The target is a YafQ family toxin from a type II toxin-antitoxin system of a Synergistaceae bacterium, and the sequence used may be one domain of it. The site spans a helical face, neighbouring strands and the N-terminal loop.

Target sequence: MRSVRQTRQTAAFKRDFKREIKRASRHILKERLWGVVAALTMGSPLDPSYRDHPLGGNWRGHRECHIAPDLLLLYYLSEDALTLVRLGSHAELFGL

The binder is a nanobody, numbered sequentially along its chain, and it starts as: QVQLVESGGGLVQAGGSLRLSCAASERTSRILAMGWFRQAPGKEREFVAAILLSLGLTDYADSVKGRFTISRDNNKNTISLQMNSLKPEDTAVYYCAASYGGTRLRSESNVDHWGQGTQVTVSS

The two are predicted to dock like this:
């Protein structure tokens, strides 16, 4: 059996998640976040609709994917863990 | 091997409430999601509710939304199903289910372990 990753959350992600679950479209958030976590813990490829890709610069080693229009998940993968780092709009995460 | 132990089934009047619990026999980090399916006499087993243990995200069958609430204990791989406003059509054997991963826990094909089931009977 392929190793199943543990899921970890940063303090920032926990705050981001609390904020986002209160907004409209929480159904889409729940569905697509479930899909990302399930796939990444199993080592399965993400559906192309997530537009998953690596980040550079200060975020080197991290990845981002799209949960919904203008709702991004930043995450980090190691051999034994999936770390959920941030969840939010492009402006909220990158200050643009 | 993981064993799932259900509890809390029984007989209740229509409009009443029951709380089901399910615990894994031992703690394991491999379980990604847990949930409940049910099977009424002469019918196929159907999805009721599921929870992603790591984040607490929930998923419900339309027939139980607003009446049933699934919850988890983060430290024990234990889930509960609070069933309110019970109807005679909720009468079934309720099975705890667990999955190590994959897609959402809505299909029996995604279930890796089943409990033995607990009877819920709702009298009119």

All structures and binding effects described here come from computation, not experiment.

At the start, the nanobody's CDR2 lays L52 on target W34 and V37, L55 on target Q9, L33 and L84, and L57 on target F17, K30, L33 and W34. Binder S54 rests on target T7 and makes a backbone hydrogen bond to Q9. In CDR1, L32 meets target A38 and A33 meets W34. In CDR3, R104 lies against target W34 and forms a salt bridge with E31. Every substitution is in the binder, and each mutant is compared with the parent, the best design so far.

The first mutant combines L to Y at position 32, G to S at 101 and L to I at 105, and it ranks lower. The tyrosine leaves target A38 for V4 and Q6, hydrogen bonding to the backbone of R5 and Q6. Binder S101 settles on target M42, while I105 has no steady partner. Binder A33 loses its packing on target W34, which may outweigh the new polar contacts, but no single substitution can be blamed.

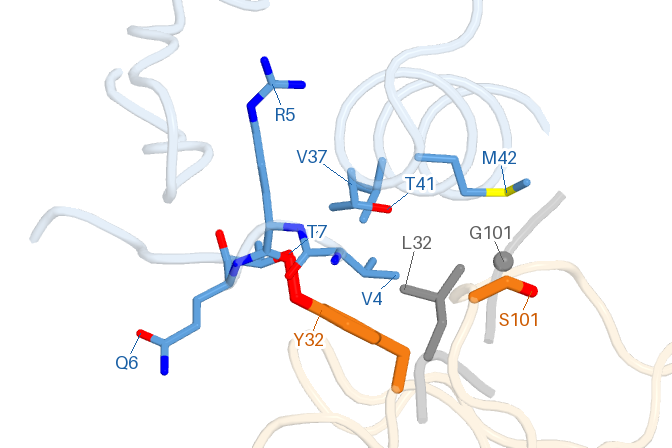
L to Y at 32 and G to S at 101 near target V4, R5, Q6 and M42, with old side chains gray, new ones orange and target residues blue. Only one of the repeated predictions is pictured each time, with dashes for its possible hydrogen bonds; the description keeps to bonds found in a majority of the models.

R to S at position 30 leaves the ranking about level, and the parent stays. Either side chain only grazes target V4, so this CDR1 position seems to contribute little. Binder A33 again comes off target W34, so that loss alone need not be costly.

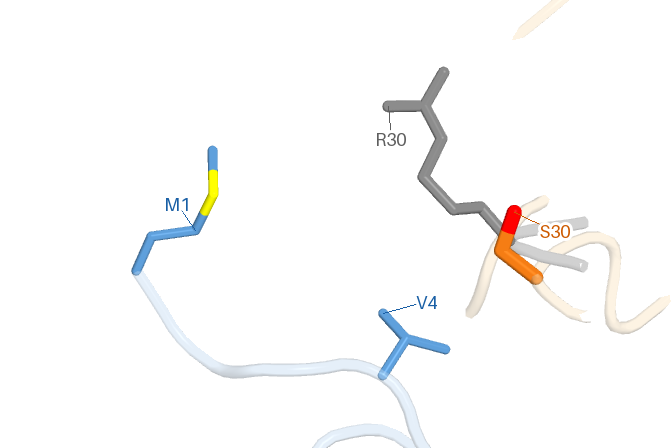
R to S at 30 beside target M1 and V4.

Together, R to E at position 30, A to I at 50 and Y to R at 100 rank lower. All three stay peripheral, with 30 near target V4, 50 near W34 and 100 near the N-terminus and M42. Binder L105 gains packing on target W34, but L57 loses target L33 and W34, and R104 also leaves W34. Loosening this hydrophobic cluster is a plausible cost.

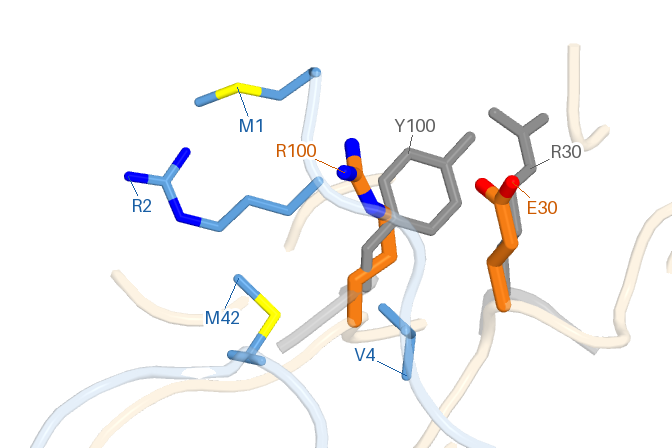
Y to R at 100 and R to E at 30 with target M1, R2, V4 and M42.

With S to Y at position 29, L to I at 52 and R to Y at 104, the design ranks far lower. No reliable complex is predicted, so only the old contacts offer clues. Tyrosine cannot keep the salt bridge to target E31, and isoleucine branches closer to the backbone than the leucine that fitted against target W34 and V37. Either could matter, as could the added bulk near target Q6.

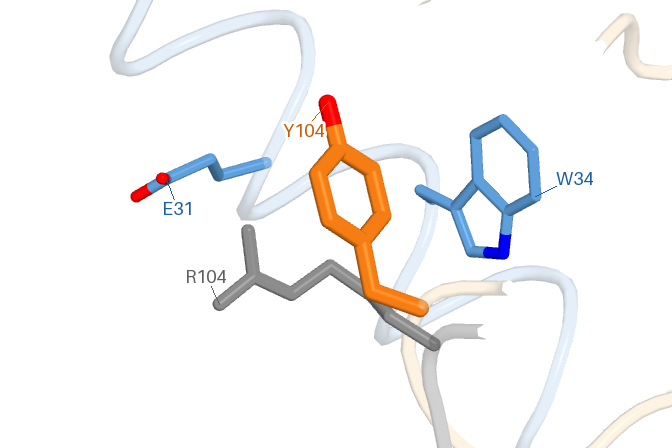
R to Y at 104 with target E31 and W34.

The mutant carrying L to R at position 52 and L to V at 55 ranks far lower, and its placement is uncertain. Arginine brings a charge to the nonpolar surface of target W34 and V37, while valine shortens the reach toward target L33 and L84. Both look unfavorable, though their effects cannot be separated.

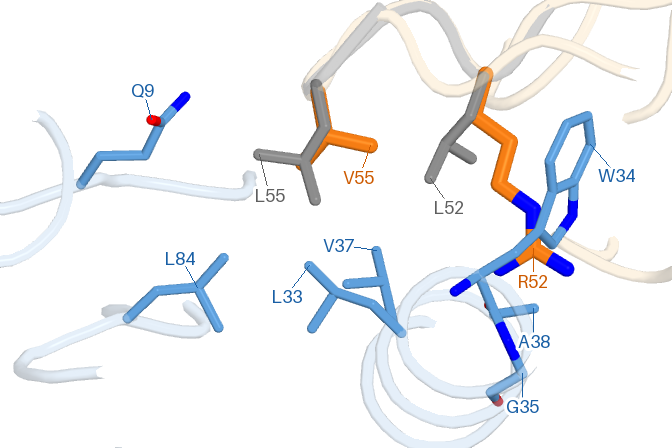
L to V at 55 and L to R at 52, laid onto the parent's pose, near target Q9, L33, W34, V37 and L84.

L to N at position 52, on its own, ranks far lower and yields no dependable pose. Asparagine is close to leucine in size, but its amide needs hydrogen-bond partners that the greasy contact with target W34 and V37 is unlikely to supply. This position appears to need well-fitted hydrophobic packing.

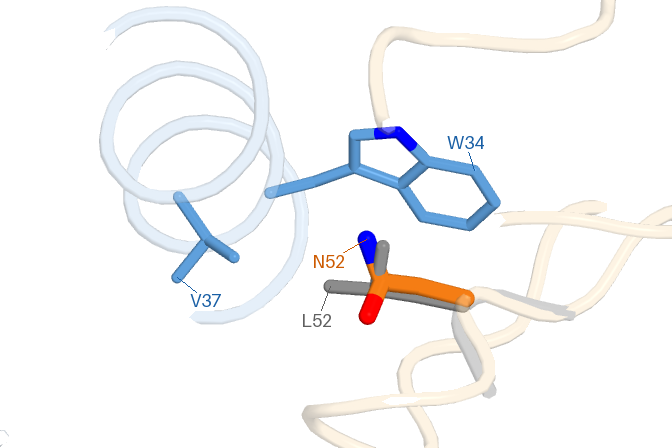
L to N at 52, laid onto the parent's pose, with target W34 and V37.

Changing L to Q at position 57 ranks far lower, with no convincing docking. The leucine sits among target F17, L33, W34 and K30, whose long aliphatic stem can also serve as a packing surface. Burying a polar amide there probably costs water contacts without replacing them.

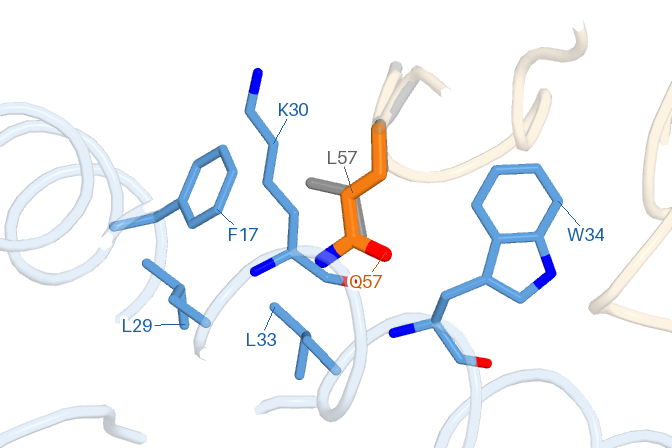
L to Q at 57, laid onto the parent's pose, among target F17, K30, L33 and W34.

T to G at position 103 ranks higher, and this mutant becomes the parent. Threonine only brushes target W34, and glycine just skims W34 and A38. The larger changes lie elsewhere: binder S29 now packs against and hydrogen bonds to target Q6, and L32 takes over target V37 from L52. Removing a branched side chain may let CDR3 relax and the nanobody seat differently.

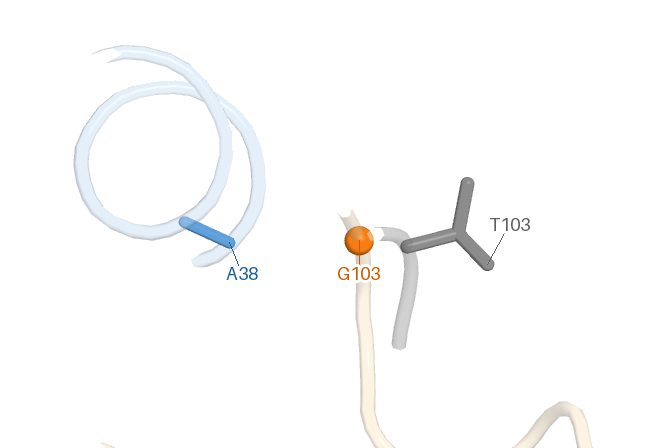
T to G at 103 next to target A38.

Pairing G to A at position 102 with N to E at 110 ranks lower. The parent's G102 makes a backbone-to-backbone hydrogen bond with target A38, whereas the alanine merely skirts the helix. Binder S29 also loses target Q6, and L32 trades target V37 for M42. Position 110 has no lasting contact in either form, which points tentatively to 102.

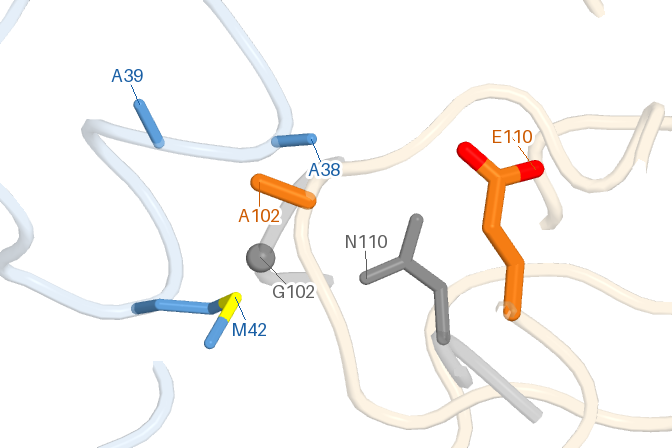
G to A at 102 and N to E at 110, with target A38, A39 and M42.

G to A at position 102 with D to T at 112 ranks far lower. The alanine packs on target A38 in place of the backbone hydrogen bond, and binder S29 again releases target Q6. Position 112 stays clear of the target, so the contacts do not explain why this drop is steeper.

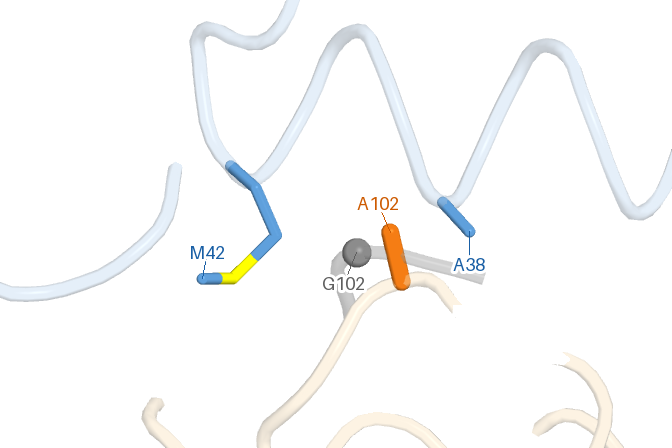
G to A at 102 with target A38 and M42.

A to H at position 33 plus L to R at 55 ranks far lower, leaving the pose unresolved. Histidine adds bulk beside target W34. Arginine replaces a leucine nestled among target Q9, F13, L33 and L84, a largely nonpolar pocket that probably suits a charge poorly. Neither substitution is tested alone.

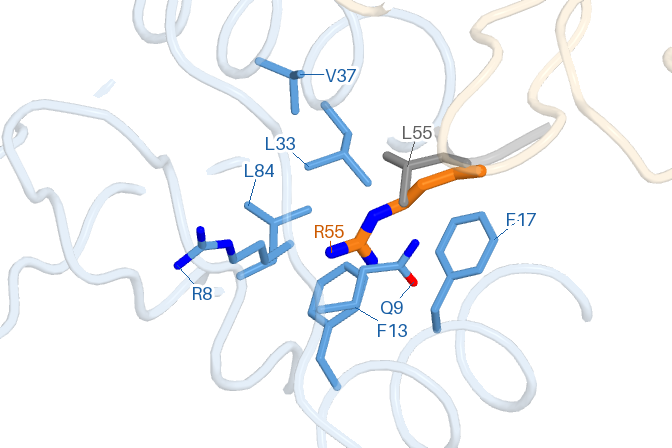
L to R at 55, laid onto the parent's pose, near target Q9, F13, L33 and L84.

By itself, G to A at position 102 ranks far lower. The new methyl group lies on target A38 and A39, but the backbone bond to A38 is gone, and binder S29, L32 and A50 lose packing on target Q6, V37 and W34, respectively. In this parent, the methyl seems to displace a close backbone approach without adequate compensation.

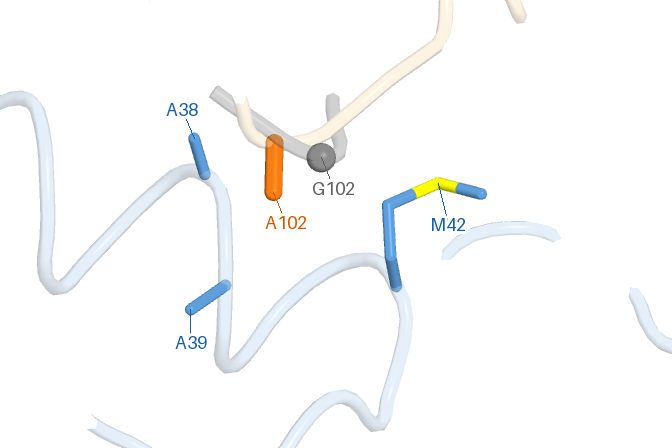
G to A at 102 against target A38, A39 and M42.

Combining S to R at position 29 and A to V at 33 ranks higher, giving a new parent. Arginine gives up the serine's hold on target Q6 and finds no stable replacement, while valine packs on target W34, which alanine scarcely reached. Binder L32 moves from target V37 and A38 to T7 and T41, and L52 regains V37. Fuller coverage of the tryptophan may help, but the gain belongs to the pair.

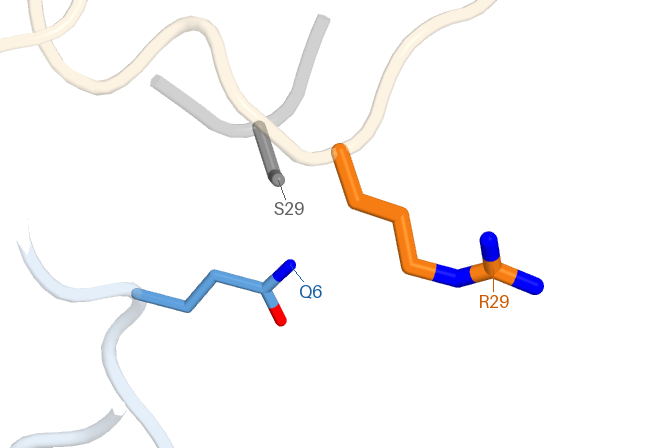
S to R at 29 beside target Q6.

V back to A at position 33, with L to I at 57, ranks about the same, so the parent is kept. Alanine still packs on target W34 here, so valine is not essential for that contact. Isoleucine keeps target F17, K30 and W34 and adds L33. Set against the glutamine result, this suggests that position 57 needs hydrophobic character but allows some variation in shape.

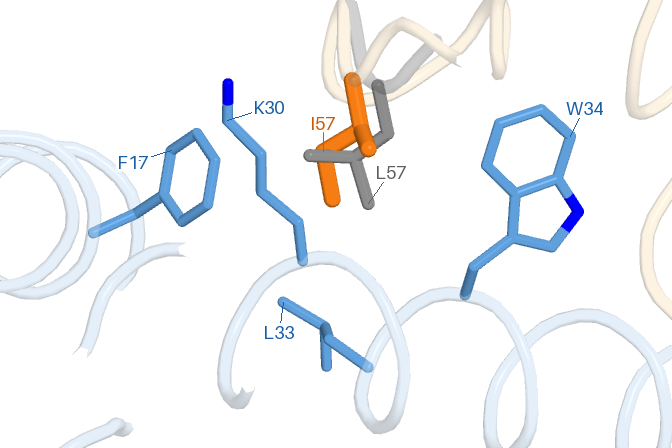
L to I at 57 among target F17, K30, L33 and W34.

The mutant with R to D at position 29, L to K at 32 and G to A at 102 ranks higher and is carried forward. Aspartate lies loosely by target Q6. Lysine leaves target T7 and T41 to pack on S3 and hydrogen bond to Q6, a polar edge suited to its long stem and charged tip. Binder A102 keeps the parent's backbone bond to target W34, swaps the one to T41 for S3 and packs on A38. CDR2 also gains packing on target T7, Q9 and L33. This parent's G102 no longer relies on the backbone bond to A38, which, along with the accompanying substitutions, may explain why alanine is now accommodated.

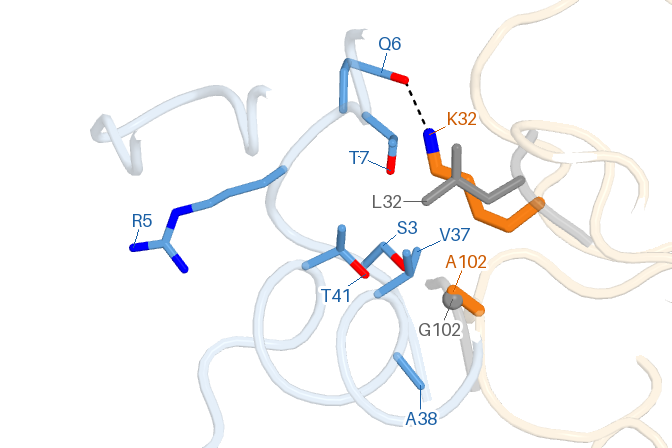
G to A at 102 and L to K at 32, near target S3, Q6, W34's helical neighbours V37 and A38, and T41.

Substituting G to V at both positions 101 and 103 ranks far lower. Both valines pack on target M42, but position 101 loses its backbone hydrogen bond with target M1. Binder Y100 lets go of target R2 and S3, and K32 comes off S3. Branched side chains probably prevent the loop shape that holds the target's N-terminus.

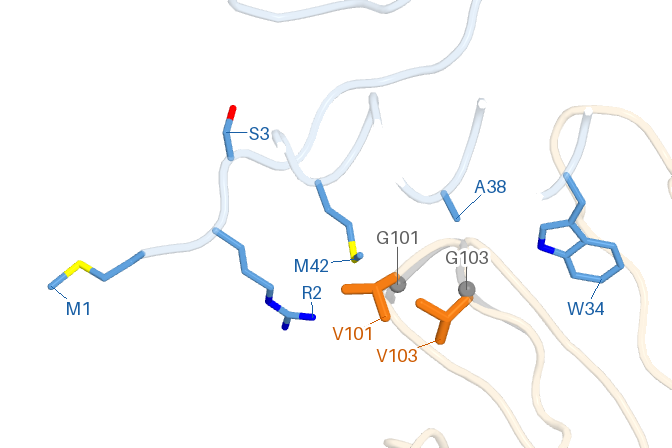
G to V at 101 and 103, with target M1, R2, S3, W34 and M42.

The best design overall carries D29, K32, V33, A102 and G103. It ranks far higher than the start, and its interface is predicted with confidence.

Final sequence: QVQLVESGGGLVQAGGSLRLSCAASERTDRIKVMGWFRQAPGKEREFVAAILLSLGLTDYADSVKGRFTISRDNNKNTISLQMNSLKPEDTAVYYCAASYGAGRLRSESNVDHWGQGTQVTVSS

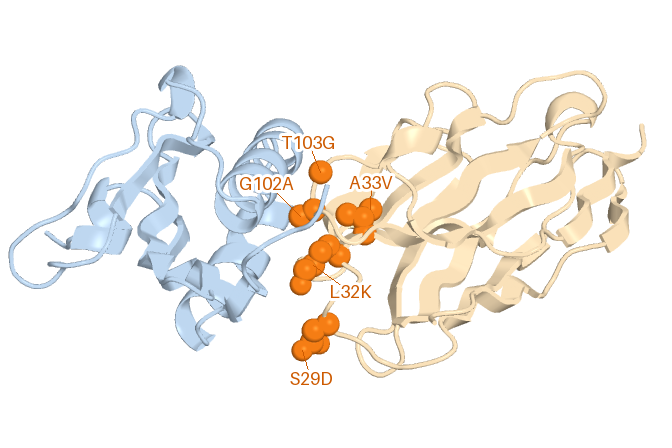
The final complex, with the target pale blue, the binder pale orange and side chains that differ from the start as orange spheres.

The predictions favor a hydrophobic core centered on target W34, which binder V33, L52, L57, D59 and R104 surround. They support leucine at binder 52, leucine or isoleucine at 57 and, less directly, leucine at 55 for target L33 and L84. At the polar edge, binder S54 bonds to target Q9 and K32 to Q6. CDR3 holds the target's N-terminus largely through backbone bonds from Y100, G101 and A102, and it fares best with small residues at 101 to 103, with alanine at 102 favored only in the final context. The changes to avoid are polar or charged side chains at 52, 55 and 57, and branched ones in that CDR3 turn, even when they add packing on target M42.